Engineer: The target is the gliding motility regulatory protein from Oxalobacteraceae, possibly just one domain of it.

Target sequence: MHTADVCTTQKAAEILGISVTSVQQLVEAGVIEAWKTKGGHRRIPLAAVEAYKGNPGQPGQDQRAARASRPAPSGRPPSILVIEDNPIERALYEKQIGSWDLQAGLRFCENGYQALMEIARDQPDILLADIIMEGIDGYEVIRTILADPLLADMHIAMLSSLTQEELEERGGVPPGVVFFAKPVNYDELRGYLRACCAGHARRNSLAA

Starting nanobody, numbered sequentially along the chain: EVQLVESGGGLVQAGGSLRLSCVASGINANLNFAAWYRQPPGNERDWVATIAGHLIGYADSVKGRFTVSRDNAKNTLYLQMNSLEPEDTATYYCWDVPRKIWGQGTLVTVSS

Structure prediction before any mutation:
Amino acid sequence: MHTADVCTTQKAAEILGISVTSVQQLVEAGVIEAWKTKGGHRRIPLAAVEAYKGNPGQPGQDQRAARASRPAPSGRPPSILVIEDNPIERALYEKQIGSWDLQAGLRFCENGYQALMEIARDQPDILLADIIMEGIDGYEVIRTILADPLLADMHIAMLSSLTQEELEERGGVPPGVVFFAKPVNYDELRGYLRACCAGHARRNSLAA
Amino acid sequence: EVQLVESGGGLVQAGGSLRLSCVASGINANLNFAAWYRQPPGNERDWVATIAGHLIGYADSVKGRFTVSRDNAKNTLYLQMNSLEPEDTATYYCWDVPRKIWGQGTLVTVSS
């Protein structure tokens, strides 16, 4: 191992143009490979930093695989759509949710306009929506979905760093919508997604 | 059963305009959540625009040139296409999002 092939979390943050805290989050989640020396210092392969810089949480390949594996009409696995404009957060969601073996398709949108496109193309069973975005606000996307009875089986969760007061000023959390405060508690999110997927599987079994 | 019928396609010179219509018919037909797609010759269908309640989203390639509107009394979705380019040549389809129903399509040809 050559010392020129590795760097510190501080150097990785410089290369990526993000905070040291964000690098630490990516390392802890396993998005960026790293190890600790005997002295407790982190070492990050430069190749891992460069790989992340070139593909910061790109959703396309997992979405293509999910599309290519489209099942027969009966028994279709659940699909999850995540609306999140922060590429670091998208990478964290992809790594975390992907590790939970939910047997579900996972897609990402960067904004409300892209979300309208994705929902129109293929309605998700589960929508995780950050409601603070430029352009079409995720709250308005959620309200539109809730207004249509043909979409009533969609599970909807809001994700936000808004304070309780700010959220109430926008009308609060609509009935039947689950709320996750940022930074997201992944244990709670895992429980929620497992419950949604289990309910989906039960309904498919009964329809058979 | 709900059916969608597109119309208004045709041949137009570059820089010209066309207005497409999509009429929804059938019991409980509505176009509250609907989209326009297009399929260029020999290619896959591409998203053009979505209307969902009051919200309208457009593909980057058509922003500023195309406008979606809806007339609820007539159950009709419109696509006003201005400043047309040869790259806009395609069969245009209406899509009912909740019901997952396509129309038959209307062909638009833009000549240079």

Analyst: All structures and binding effects here are computed, and only experiments could confirm them.

Engineer: The first mutant is A52→L in CDR2, where the alanine rests against the target's T144. What happens?

Analyst: The modelled interface improves, making this the working design. Leucine keeps T144 and reaches the target's L116, probably filling hydrophobic space that alanine leaves empty. As the pose shifts, the binder's N32 gains a hydrogen bond to target D148, while its P98 loses contact with that aspartate.

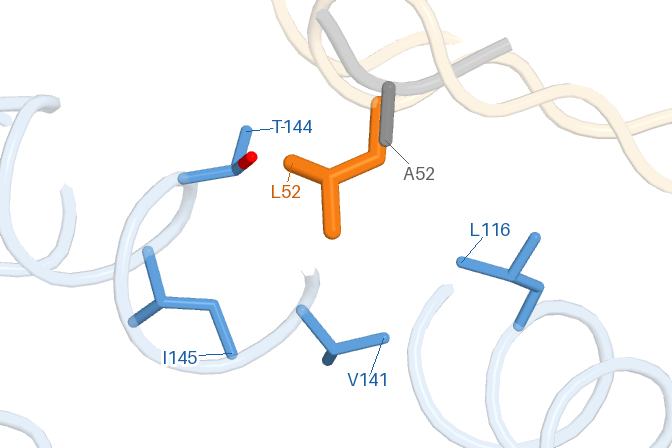
A52→L near target L116, V141, T144 and I145, with the old side chain gray, the new one orange and target residues blue. The close-ups each come from a single predicted structure, whose polar contacts are dashed; the text follows the consensus of the predictions, so the two can differ.

Engineer: What about N30→S + F33→I in CDR1? N30 has no lasting contact, and F33 lies against the target's I119 and L151.

Analyst: That is a predicted gain, and both swaps carry forward. S30 stays free, while I33 meets target T144 instead. The binder's L52 adds target V141, and its P98 regains D148 as N32 lets go. The smaller side chain at 33 may let the loops settle closer, though neither swap is tested alone.

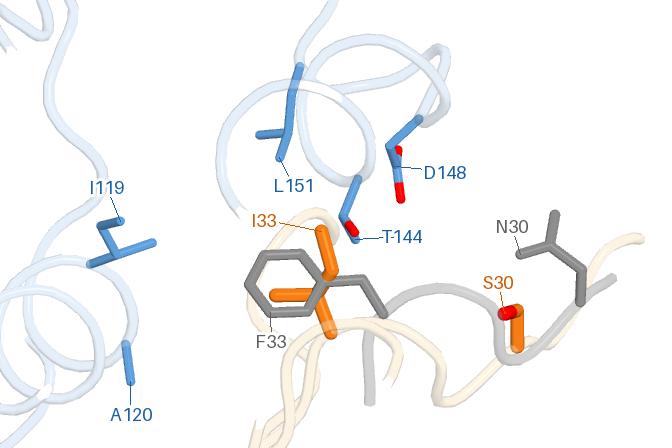
N30→S + F33→I, with target I119, A120, T144, D148 and L151.

Engineer: Next is T50→A + L55→I in CDR2. T50 touches the target's L116 and A120 and hydrogen-bonds to the L116 backbone. L55 contacts target I136, E140 and V141.

Analyst: This mutant is predicted to bind worse, so the working design stands. A50 retains only L116 contact, with no hydroxyl for the hydrogen bond, and I55 loses V141. Either loss could be responsible.

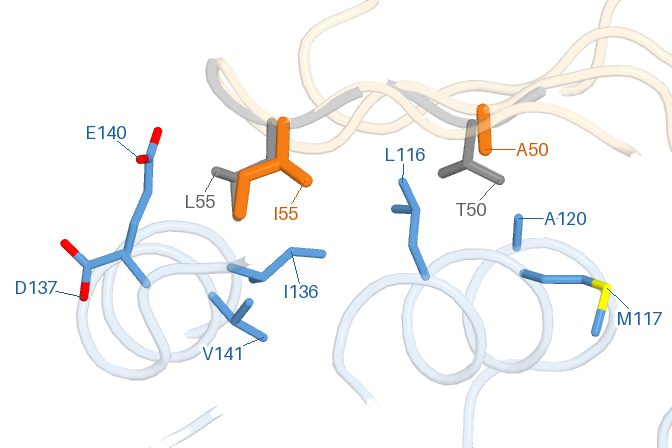
T50→A + L55→I, with target L116, M117, A120, I136, E140 and V141.

Engineer: And G53→T + L55→I? The binder's G53 only grazes target E140 and T144, next to the patch L55 covers.

Analyst: The predicted loss is large, and both swaps are dropped. I55 keeps all three of leucine's partners and T53 skims T144, so the contacts explain little. Two beta-branched residues may strain a loop that relies on glycine's flexibility.

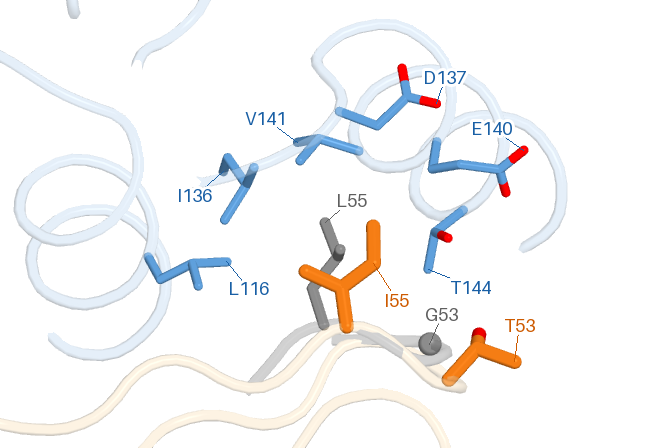
G53→T + L55→I, with target L116, I136, E140, V141 and T144.

Engineer: How does L52→M + R99→N fare? L52 sits against the target's L116, V141 and T144, and R99, in CDR3, against its L150.

Analyst: Predicted binding is about the same, so neither is kept. M52 holds those contacts and adds target I119, while N99 still touches L150. Methionine seems a workable hydrophobic substitute, unless the two swaps offset each other.

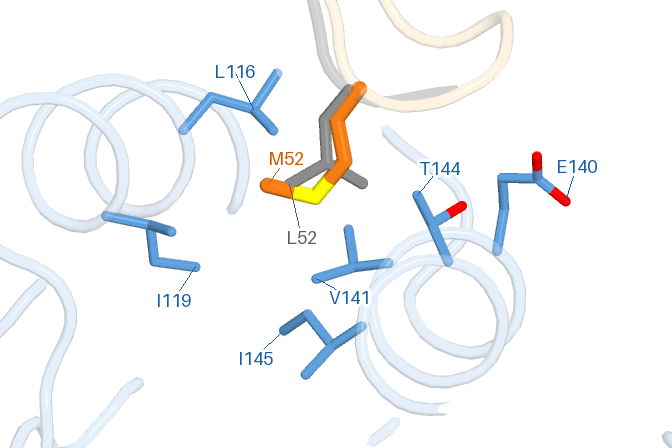
L52→M, with target L116, I119, E140, V141, T144 and I145.

Engineer: What about L31→M, at a CDR1 position with no stable target contact?

Analyst: The modelled interface is essentially unchanged, and leucine stays. Methionine finds no partner either, which probably explains the indifference.

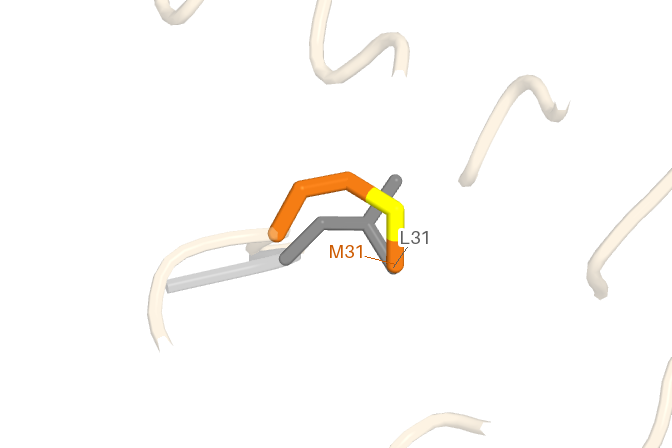
L31→M, with no target residue near enough to draw.

Engineer: Now G57→A + V97→G. In CDR2, G57 brushes the target's Y113 and L116. In CDR3, V97 contacts target I119, A120 and Q123, and its backbone hydrogen-bonds to Q123.

Analyst: The pair is predicted to boost binding and joins the working design. A57 sits more firmly on Y113 and L116, while G97 keeps just the backbone bond. The binder's I33 gains target A120 and its K100 hydrogen-bonds to Q123, though T50 loses its bond to the target backbone. The added methyl may fill a gap, or removing valine may let the binder reseat. The two effects can't be separated.

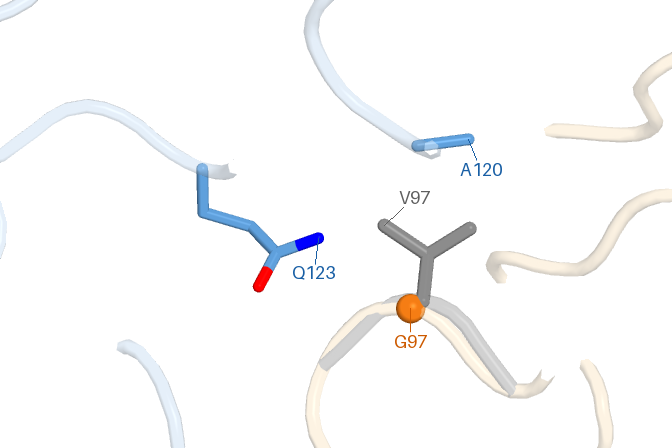
V97→G beside target A120 and Q123, with the old binder overlaid on the new pose.

Engineer: What comes of N32→D + I56→L? N32 in CDR1 just skims the target's T144, and I56 in CDR2 its Y113 and L116.

Analyst: There is no clear predicted change, so the working design stays. Both replacements make the same glancing contacts, suggesting these side chains contribute little.

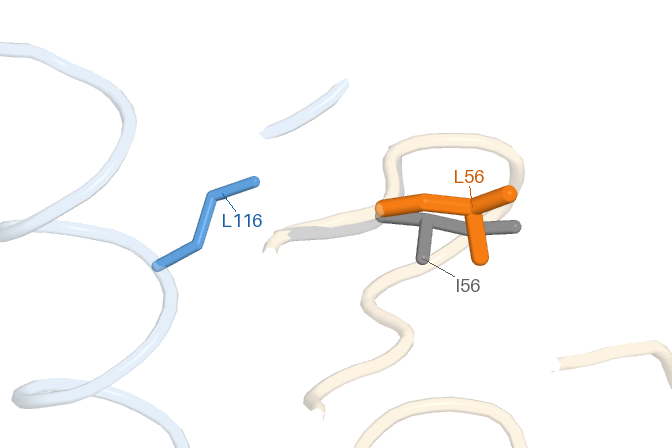
I56→L beside target L116, with the old binder overlaid on the new pose.

Engineer: And I33→M + R99→N? The binder's I33 now touches target A120 and T144, and its R99 still meets L150.

Analyst: The modelled interface deteriorates, and both are set aside. M33 trades T144 for target I119, Q123 and L151, and N99 loses steady contact. The binder's L55 picks up target I136, but L52 loses I119 and V141, and H54 loses its backbone bond to E140. Since R99→N appeared in a neutral mutant earlier, I suspect the longer methionine displaces CDR2, but that isn't isolated.

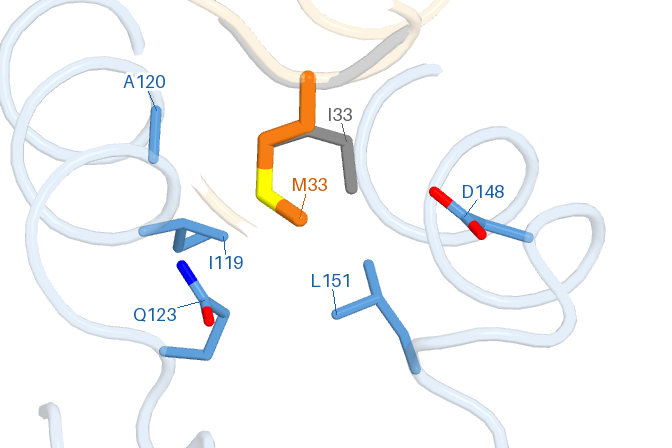
I33→M with target I119, A120, Q123, D148 and L151, the old binder overlaid on the new pose.

Engineer: Next, N28→L + H54→R. N28 in CDR1 has no regular partner. H54 in CDR2 hydrogen-bonds to the target's E140 through both backbone and side chain.

Analyst: Predicted binding holds level, and neither swap is adopted. L28 remains free. R54 keeps the backbone bond and forms a salt bridge with E140, but it also approaches the target's R143, whose like charge may cancel the benefit.

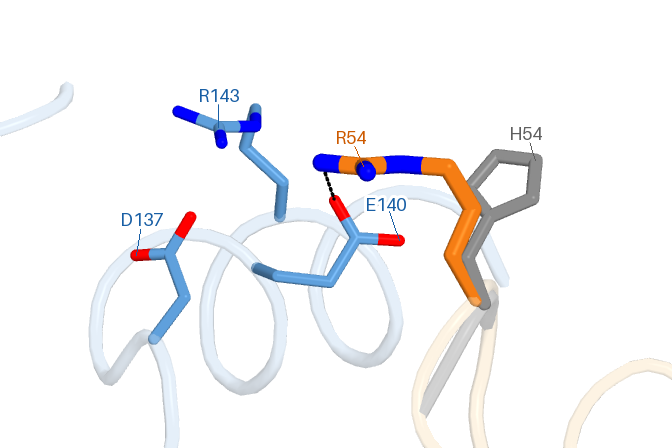
H54→R with target D137, E140 and R143, the old binder overlaid on the new pose.

Engineer: What about L55→D + I56→G? L55 now lies against the target's L116 and E140, and I56 remains peripheral.

Analyst: They are predicted to diminish binding, so the working design stands. D55 touches target I136 but loses L116 and puts a negative charge beside E140, a likely source of repulsion. G56 still makes only faint contact and may loosen the loop. The binder's I33 gains target I145 and its R99 forms a salt bridge with D148, apparently without compensating.

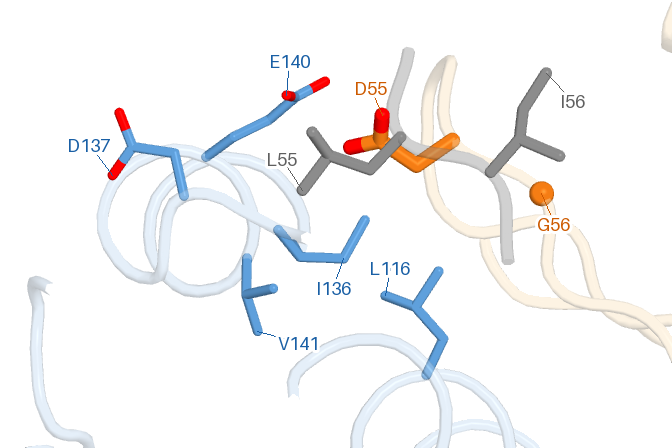
L55→D + I56→G, with target L116, I136, D137, E140 and V141.

Engineer: And G26→T + I27→Y, at two CDR1 positions without consistent target contact?

Analyst: The prediction hardly moves, and neither is retained. Even the large tyrosine finds no steady partner, so this stretch seems to lie outside the interface.

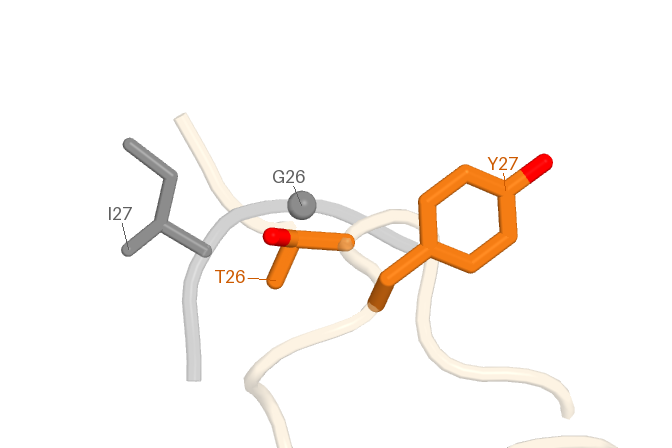
G26→T + I27→Y, with the old binder overlaid on the new pose and no target residue near enough to draw.

Engineer: What does L55→F do alone, replacing the leucine against target L116 and E140?

Analyst: It gives a predicted loss, so leucine stays. The ring adds target I136, D137 and V141, and the binder's R99 forms a salt bridge with D148. However, the pose shifts and the binder's H54 loses its backbone bond to E140. The rigid ring may gain its contacts at the expense of that neighboring anchor.

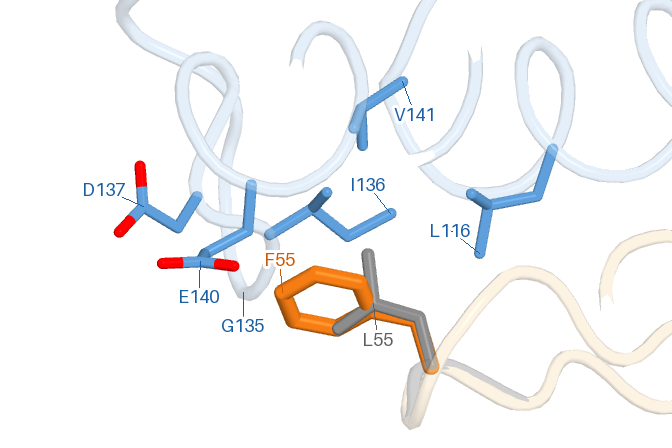
L55→F with target L116, I136, D137, E140 and V141, the old binder overlaid on the new pose.

Engineer: How about L52→I + G97→N? L52 nestles among the target's L116, I119, V141 and T144, and the G97 backbone bonds to target Q123.

Analyst: This mutant is predicted to bind far worse and is discarded. No reliable bound arrangement emerges, so there are no new contacts to read. Isoleucine's early branch might fit the pocket poorly, or asparagine might crowd CDR3, but either is conjecture.

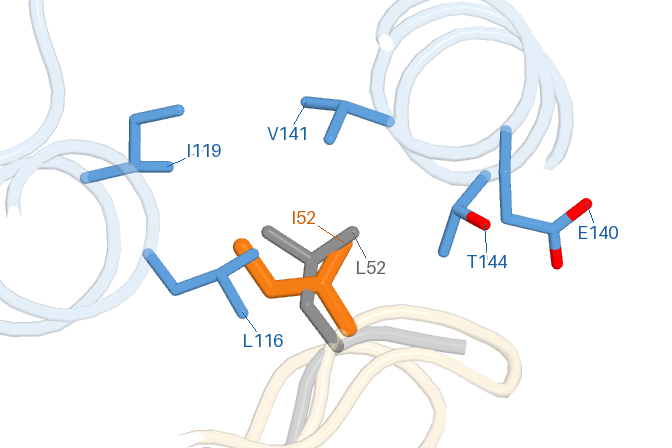
L52→I, with target L116, I119, E140, V141 and T144.

Engineer: And L55→M, again replacing the leucine that meets target L116 and E140?

Analyst: Predicted binding is comparable, and the working design is unchanged. Methionine reaches the same target residues as phenylalanine, and the binder's R99 again pairs with D148, yet the pose and H54's backbone bond persist. Flexibility probably lets it fit, although the extra contacts bring no clear gain.

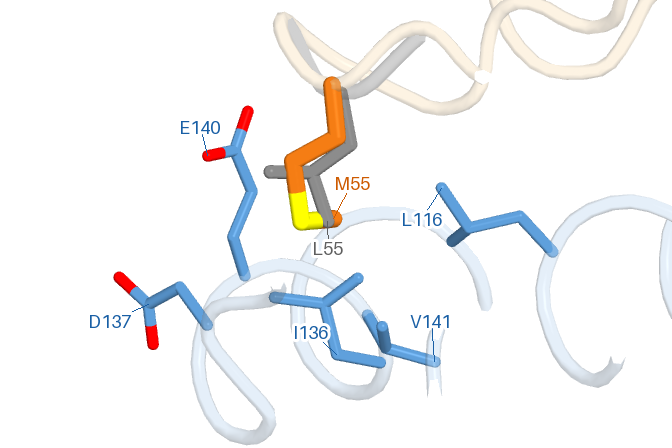
L55→M, with target L116, I136, D137, E140 and V141.

Engineer: Which design comes out best overall?

Analyst: The one carrying N30→S + F33→I + A52→L + G57→A + V97→G. It is predicted to bind far better than the start, with a confidently modelled interface.

Final sequence: EVQLVESGGGLVQAGGSLRLSCVASGINASLNIAAWYRQPPGNERDWVATILGHLIAYADSVKGRFTVSRDNAKNTLYLQMNSLEPEDTATYYCWDGPRKIWGQGTLVTVSS

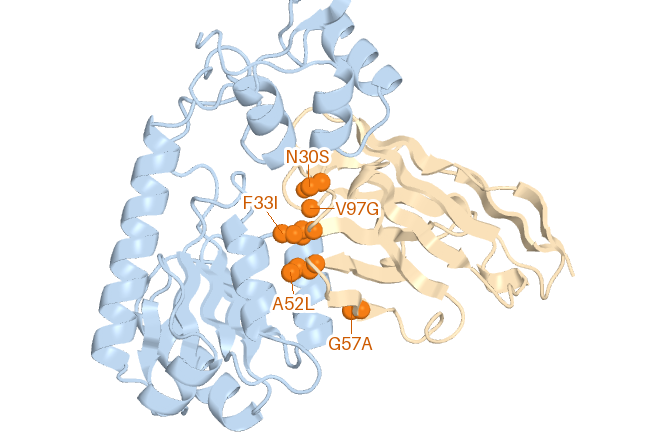
The final complex, with the target pale blue, the binder pale orange and side chains that differ from the start as orange spheres.

Engineer: So what does this target want from a binder?

Analyst: The predictions favor well-fitted hydrophobic side chains on its helical face. Binder position 52 suits leucine, or perhaps methionine, against target L116, I119, V141 and T144. Position 55 takes either beside L116 and E140. The binder's I33 covers target A120 and T144, its W47 and T50 meet M117, and its small A57 meets Y113 and L116.

Polar anchors surround that core. The binder's H54 bonds to target E140, W95 to the A120 backbone, and G97 and K100 to Q123, with K100 also forming a salt bridge to D122. The binder's P98 and R99 cover the target loop around L150.

The predictions argue against an aromatic ring at binder position 55. Less certainly, because the swaps came in pairs, they disfavor a negative charge or isoleucine there, alanine at 50, methionine at 33, threonine at 53, and isoleucine at 52 with asparagine at 97. Swaps at 26 to 28 and 31 offer little. Extra contacts alone don't bring a predicted gain, especially when an existing anchor is lost.